# Tuning a minibinder against a Streptomyces PadR family regulator

The target is a PadR family transcriptional regulator from an unclassified Streptomyces.

Target sequence: MPGFQRGAVRLHILRHAAEKEIHGAWMTEELARHGYQISPGTLYPTLHRLETDGLLVSEQRVVDGRTRRVCKVTKARKQALTEDRRALKELAREVLGDDAP

Starting minibinder: STEQEKQEAKQIDLVLGILMSIHQYNQLFKKNGFVSKKDLAAIIKAIAARVKILRKFESEDAKFAEGLLKAFLKMVKRNQ

Co-folded model of the target and the binder:
């Protein structure tokens, strides 16, 4: 996955998970509405890396008779605005190169 | 505070929107070898609108967004 798209998808996941609990199927559809076509083979490892990094937590739940893995942001992630700004600077360098601020 | 965090999150979302518009320019340029005057004007308008909102915060994010717009216009000039 291209570097900019990877970073933008990451921030979108974290932003939505900060507002409510999400699951992979919902996130795939939501990202598609924003023009990001992401496969399950890319999305689920991304969610896993975010969980390993301590930014998400997940659990299995039965929702409407189906088992789903639901995700939400950790308390630490809600307070990690400095990391978000670092990610924005990295994205800026990807789209503007050496002229990025 | 929760209100401070909400205002900072809004600023981060606006900056991300600016970067997405710059990315859109790059995608069009890569695909076509140029960006039409109409598409360029729409992209600049979208960036400028977000910069205008960000200016009200008088923040480091606002300064960063001003830099993004300036750097974007420089890049566009080189690509012509």
């Amino acid at each position: 996955m291209p570097g900019f798209q990877r970073g933008a998808v990451r921030l979108h996941i974290l932003r939505h998970a900060a507002e409510k609990e999400i699951h992979g199927a919902w996130m795939t559809e939501e990202l598609a509405r924003h023009g990001y076509q992401i496969s399950p083979g890319t999305l689920y490892p991304t969610l896993h890396r975010l969980e390993t990094d301590g930014l998400l937590v997940s659990e299995q739940r039965v929702v409407d008779g189906r088992t789903r893995r639901v995700c939400k942001v950790t308390k630490a992630r809600k307070q990690a605005l400095t990391e978000d700004r670092r990610a924005l600077k990295e994205l800026a360098r990807e789209v503007l190169g050496d002229d990025a601020p | 505070s929760t209100e401070q965090e909400k205002q900072e999150a809004k600023q981060i979302d606006l900056v991300l929107g600016i970067l997405m518009s710059i990315h859109q320019y790059n995608q069009l340029f890569k695909k076509n070898g140029f960006v039409s005057k109409k598409d360029l004007a729409a992209i600049i308008k979208a960036i400028a609108a977000r910069v205008k909102i960000l200016r009200k915060f008088e923040s480091e994010d606002a300064k960063f967004a001003e830099g993004l717009l300036k750097a974007f216009l420089k890049m566009v000039k080189r690509n012509q």

Every structure here is modelled, and every verdict on binding is a prediction drawn from that model, not a measurement.

1. With methionine in place of the binder's Leu16 and aspartate in place of Met20, the target is predicted to be bound far better than by the starting design. Met16 keeps the leucine's contacts with target Leu11 and Leu88 and adds His12. Where Met20 only lay against target Tyr36, Asp20 hydrogen-bonds to His12, His34 and Tyr36. A carboxylate suits these donors and probably explains the gain, though the mutations are not separated. This mutant becomes the template.

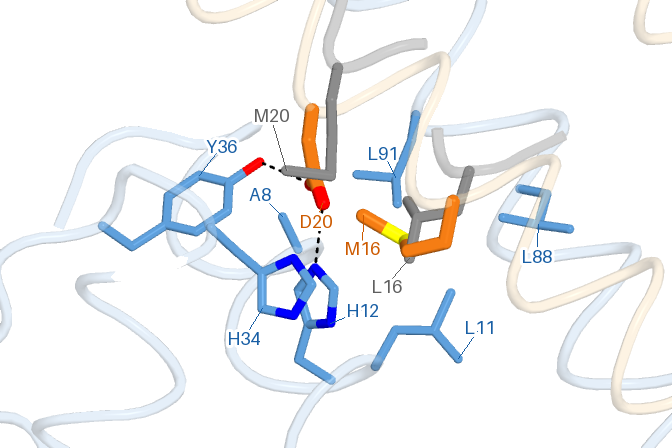
Methionine in place of Leu16 and aspartate in place of Met20 near target Leu11, His12, His34, Tyr36 and Leu88, with old side chains gray, new ones orange and target residues blue. Dashes in these pictures mark polar contacts in a single prediction; the description keeps to bonds found in a majority of the models.

2. Predicted affinity with glutamate in place of Gln4 and glycine in place of Ala65 is essentially unaltered. Neither position, in the binder's first and third helices respectively, holds a steady contact with the target before or after. The template stays.

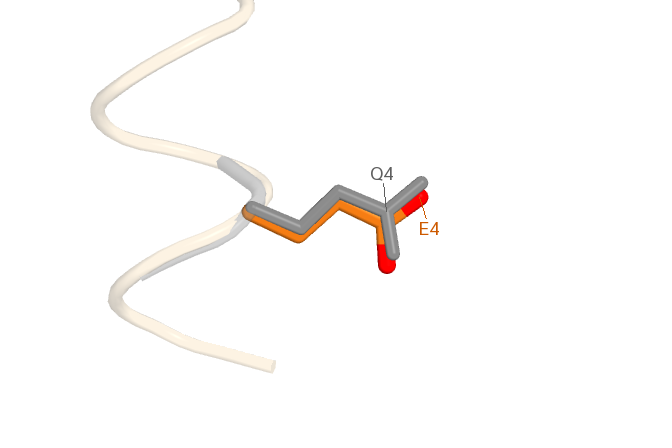
Glutamate in place of Gln4, with no target residue near enough to draw.

3. Putting methionine in place of Asp20 and lysine in place of Met75 strongly disfavors binding in the model. Met20 touches target His12, His34 and Tyr36 but cannot reproduce the aspartate's hydrogen bonds. Lys75 trades a nonpolar contact with target Leu96 for a hydrogen bond to the Val95 backbone, apparently too little compensation. Neither is kept.

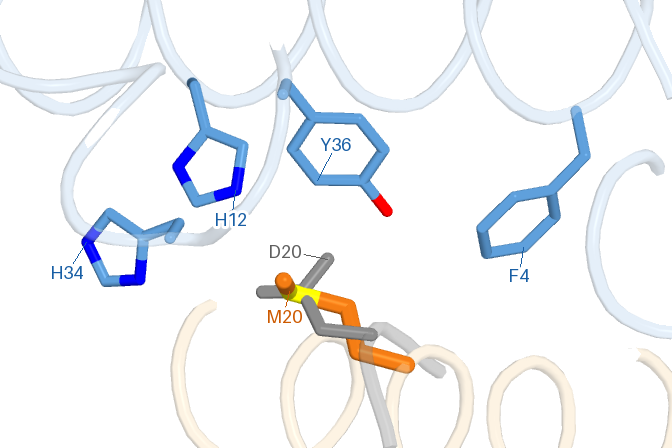
Methionine in place of Asp20, with target Phe4, His12, His34 and Tyr36.

4. With isoleucine in place of Leu19 and valine in place of Gly67, the target should be bound better than by the template. Leu19 touched target Leu88 and Ala92; the branched Ile19 also reaches Phe4, Leu91 and Val95, seemingly a better fit to this hydrophobic patch. Val67 rests on target Pro101, which the glycine only grazed, although binder Phe64 and Leu68 lose that proline. Either mutation could be responsible, and both enter the template.

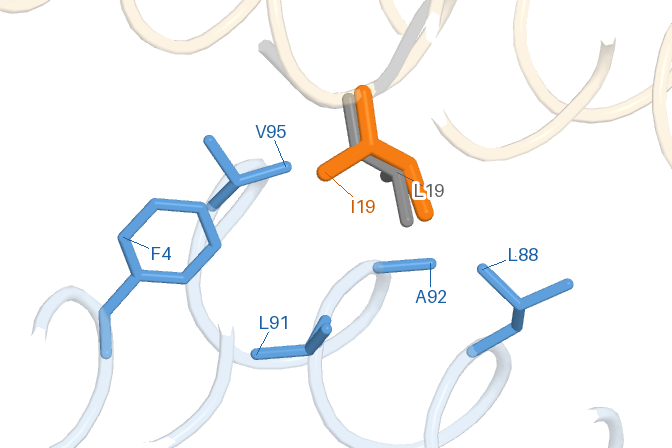
Isoleucine in place of Leu19, with target Phe4, Leu88, Leu91, Ala92 and Val95.

5. Computed affinity with arginine in place of Glu8, alanine in place of Asp20 and tyrosine in place of Phe72 is severely compromised. Arg8 gains a hydrogen bond to the target's Lys78 backbone but gives up the salt bridge to Arg85. Ala20 loses all of the aspartate's contacts, while position 72 only brushes target Leu96 with either ring. The loss of the two carboxylates is the likely cost, and the template stands.

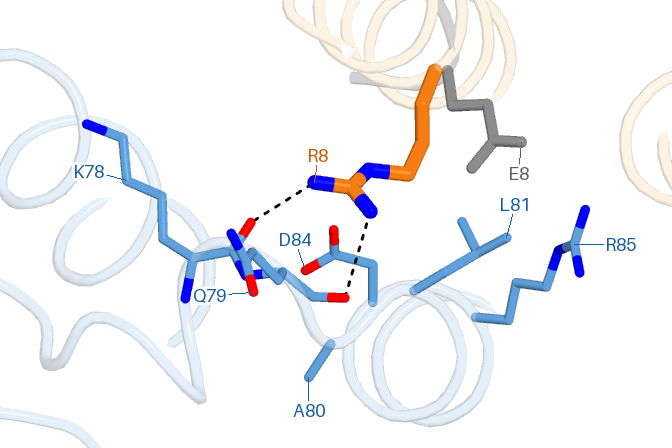
Arginine in place of Glu8, with target Lys78, Leu81, Asp84 and Arg85.

6. Introducing glutamine in place of Glu5, serine in place of Met16 and glutamate in place of Asp20 is predicted to weigh heavily against binding. Gln5 still touches target Leu81. Met16 had come to span target Ala8, Leu11, His12, Leu88 and Leu91, a largely nonpolar pocket that the small serine probably leaves unfilled. Glu20 keeps the hydrogen bonds to target His12 and His34 but loses Tyr36. The mutant is dropped.

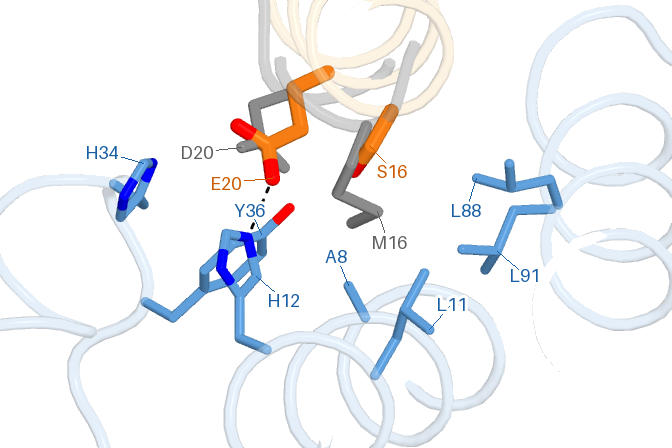
Serine in place of Met16 and glutamate in place of Asp20, with target Leu11, His12, His34, Tyr36 and Leu88.

7. With glutamate in place of Asp20 and glutamine in place of Met75, the target is expected to be bound worse than by the template. This time Glu20 bonds to target His12 and Tyr36 but misses His34, suggesting that the extra methylene misplaces an otherwise suitable charge. Gln75 only skims target Leu96 and Asp99, where the methionine sat firmly. Both may contribute, and neither is kept.

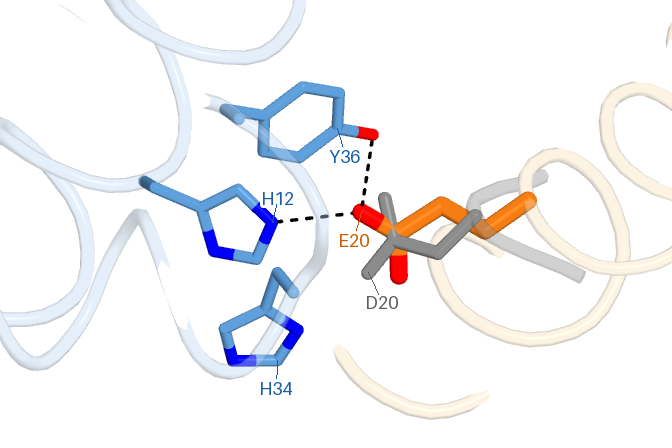
Glutamate in place of Asp20, with target His12, His34 and Tyr36.

8. Modelled affinity with tyrosine in place of Asp20 and methionine in place of Asn26 falls sharply. Tyr20 lies against target His12 and Tyr36 but hydrogen-bonds only to His12, so ring contact seems a poor substitute for the carboxylate. Met26 lacks the amide with which Asn26 bonded to the target's Val95 backbone. The template is unchanged.

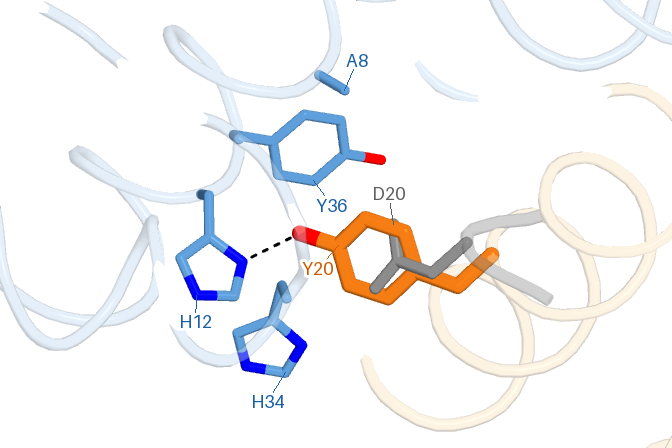
Tyrosine in place of Asp20, with target Ala8, His12, His34 and Tyr36.

9. Placing glycine at Ile22 and glutamate at His23 in the binder's first helix strongly disfavors predicted binding. Glycine removes the nonpolar contact with target Val95 and Leu96 and may loosen the helix. Glu23 hydrogen-bonds to target Tyr36 but abandons the histidine's packing against that ring and Phe4. The binder shifts on the target, and the mutant is set aside.

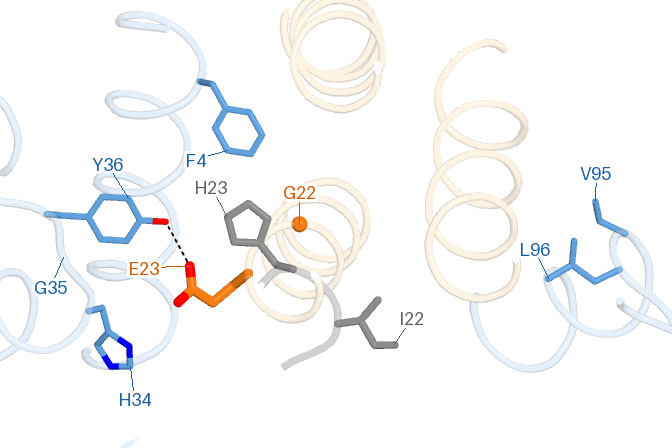
Glycine in place of Ile22 and glutamate in place of His23, with target Phe4, Tyr36, Val95 and Leu96.

10. With glutamate in place of Ile12 and phenylalanine in place of Ile19, the target is predicted to be bound far worse. No reliable binding mode emerges, so only the old contacts can guide us. Ile12 nestled among target Leu81, Asp84, Arg85 and Leu88, where a carboxylate could be costly to bury, and phenylalanine may be too large for the Ile19 site. Both isoleucines stay.

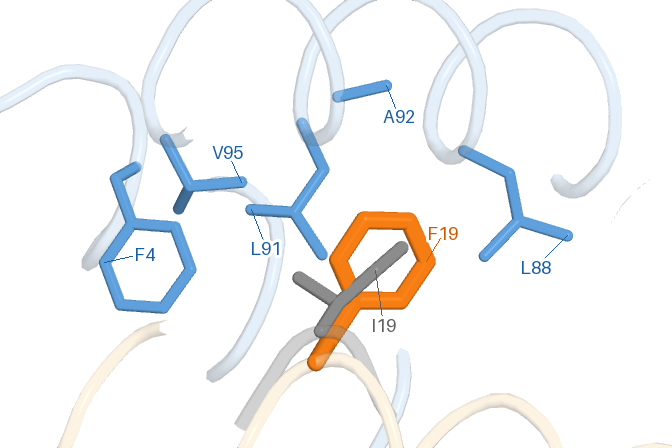
Phenylalanine in place of Ile19, with target Phe4, Leu88, Leu91, Ala92 and Val95.

11. Expected affinity with glutamate in place of Gln4, leucine in place of Met16 and methionine in place of Asp20 is badly compromised. Position 4 remains off the interface. Leu16 holds target Leu11, His12 and Leu88 but not Ala8 or Leu91. Met20 again forfeits the hydrogen bonds, which I suspect matters most, though binder Glu8 also loses its salt bridge to target Arg85. The template stays.

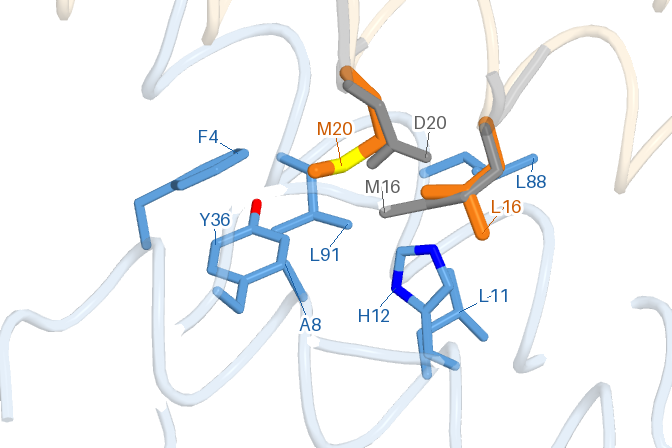
Leucine in place of Met16 and methionine in place of Asp20, with target Leu11, His12, Tyr36 and Leu88.

12. Substituting asparagine in place of Ile12 and glutamate in place of Phe64 works strongly against binding in the model. Asn12 leaves the isoleucine's site around target Leu81 and Leu88 and touches Arg15 instead. Glu64 keeps target Lys89 but loses Ala92. The binder moves, and its Glu8 parts from target Arg85, consistent with Ile12 anchoring this end of the helix. Neither mutation is kept.

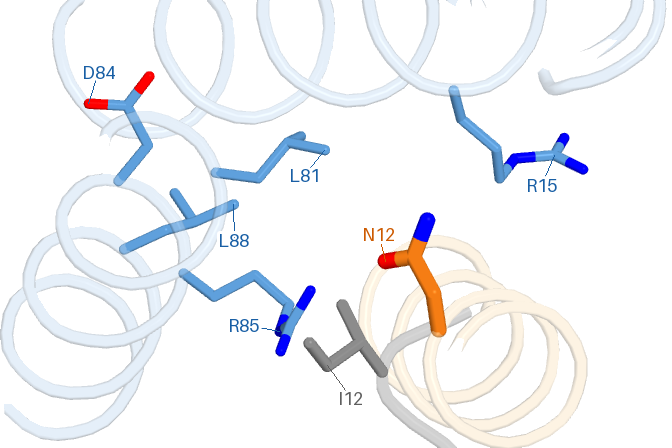
Asparagine in place of Ile12, with target Arg15, Leu81, Asp84, Arg85 and Leu88.

13. With leucine in place of Glu5, leucine in place of Met16 and tyrosine in place of Phe64, the target is predicted to be bound better than by the template. Leu5 offers target Leu81 a nonpolar partner, plausibly a better match than glutamate. Yet Leu16 reaches less of its pocket than methionine did, and Tyr64 only grazes target Lys89 and Ala92, where phenylalanine made firm contact. Binder Leu68 regains target Pro101, but the contacts do not fully explain the gain. All three mutations join the template, and Leu16 now looks an unlikely culprit in mutant 11.

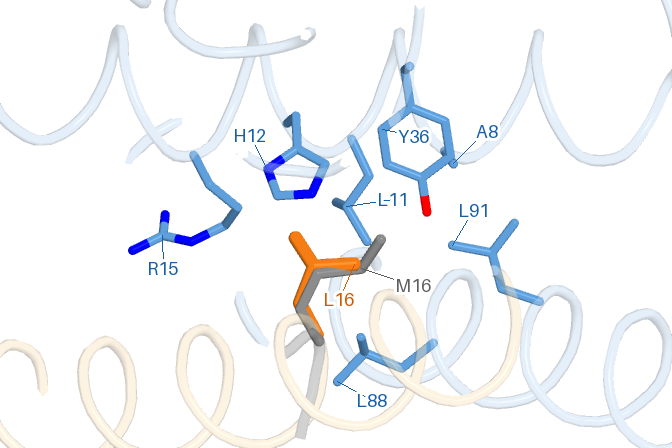
Leucine in place of Met16, with target Ala8, Leu11, His12, Leu88 and Leu91.

14. Predicted affinity with phenylalanine in place of both Leu5 and Leu16, and glutamine in place of Asn26, is greatly reduced. Phe5 adds target Arg77, Phe16 adds target Ala8 and Leu91, and Gln26 preserves the bond to the target's Val95 backbone. However, binder Asp20 loses its hydrogen bonds to target His12 and His34. The ring at position 16, one helical turn away, may be disturbing that network. The template stands.

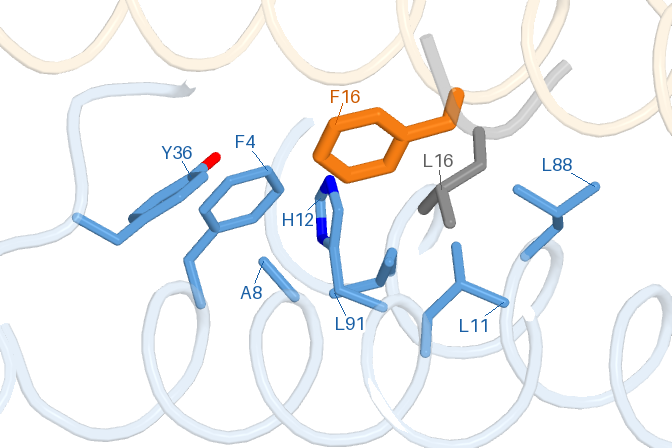
Phenylalanine in place of Leu16, with target Ala8, Leu11, His12, Tyr36, Leu88 and Leu91.

15. Combining phenylalanine in place of Leu5, proline in place of Ala9 and lysine in place of Ile12 strongly disfavors computed binding. The binder can no longer be placed with confidence. Ala9 had little contact with the target, but proline there could break the main binding helix, and Lys12 would bring a positive charge beside target Arg85 and its neighboring leucines. The mutant is discarded.

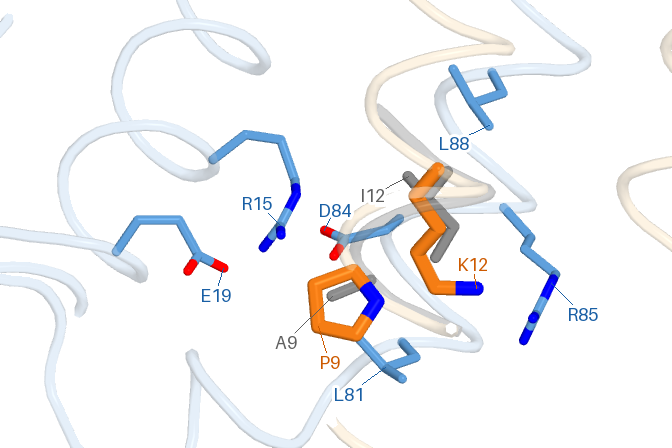
Proline in place of Ala9 and lysine in place of Ile12, laid onto the template's pose, with target Arg15, Glu19, Leu81, Arg85 and Leu88.

16. With phenylalanine in place of Leu16 and asparagine in place of both Phe72 and Arg78, the target is expected to be bound far worse. Again the model finds no trustworthy arrangement. Phe16 may crowd the site by target His12, and Asn78 cannot form the arginine's salt bridge to target Asp99. Phe72 hardly met the target, so its replacement might instead harm the binder's fold. None is kept.

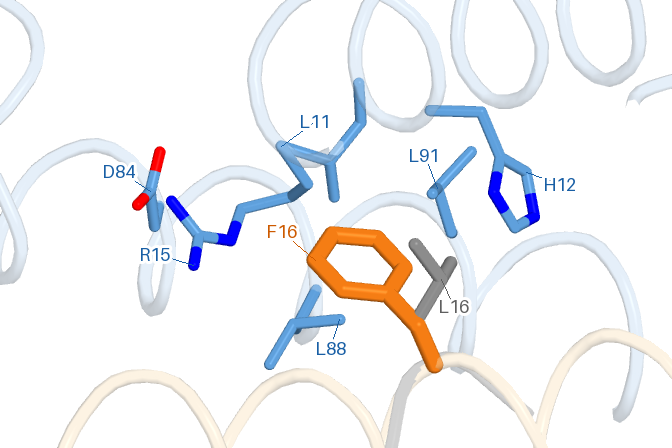
Phenylalanine in place of Leu16, laid onto the template's pose, with target Leu11, His12, Leu88 and Leu91.

Mutant 13 is the best design overall, with a confidently modelled interface and far better predicted binding than the start. It carries Leu5, Ile19, Asp20, Tyr64 and Val67, with position 16 back to leucine.

Final minibinder: STEQLKQEAKQIDLVLGIIDSIHQYNQLFKKNGFVSKKDLAAIIKAIAARVKILRKFESEDAKYAEVLLKAFLKMVKRNQ

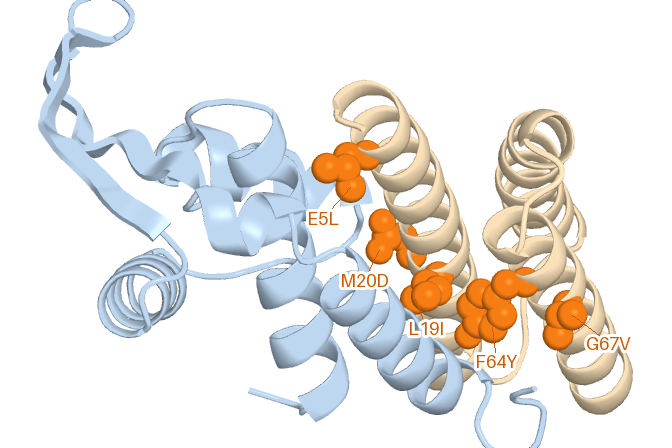
The final complex, with the target pale blue, the binder pale orange and the side chains that differ from the start as orange spheres.

The predictions favor an unbroken first helix that lays aliphatic side chains along the target's hydrophobic surface: Leu5 and Ile12 by target Leu81, leucine or methionine at 16 by Leu11 and Leu88, Ile19 by Phe4 and Leu91, and Ile22 by Val95 and Leu96. The clearest preference is for aspartate at binder position 20, hydrogen-bonded to target His12, His34 and Tyr36; every mutant replacing it fares worse, even with glutamate.

Around this core, the favored design pairs binder Glu8 and Asp61 with target Arg85, Asp13 with Arg15, and Arg78 with Asp99. Binder His23 sits against target Phe4 and Tyr36, and Asn26 bonds to the Val95 backbone. From the third helix, Val67 and Leu68 cover target Pro101, and Met75 covers Leu96.

The models argue against polar or charged residues at binder positions 12 and 75, serine at 16, phenylalanine at 16 or 19, and proline or glycine in the binding stretch of the first helix. Each was tried only alongside other mutations, so these individual preferences remain inferences.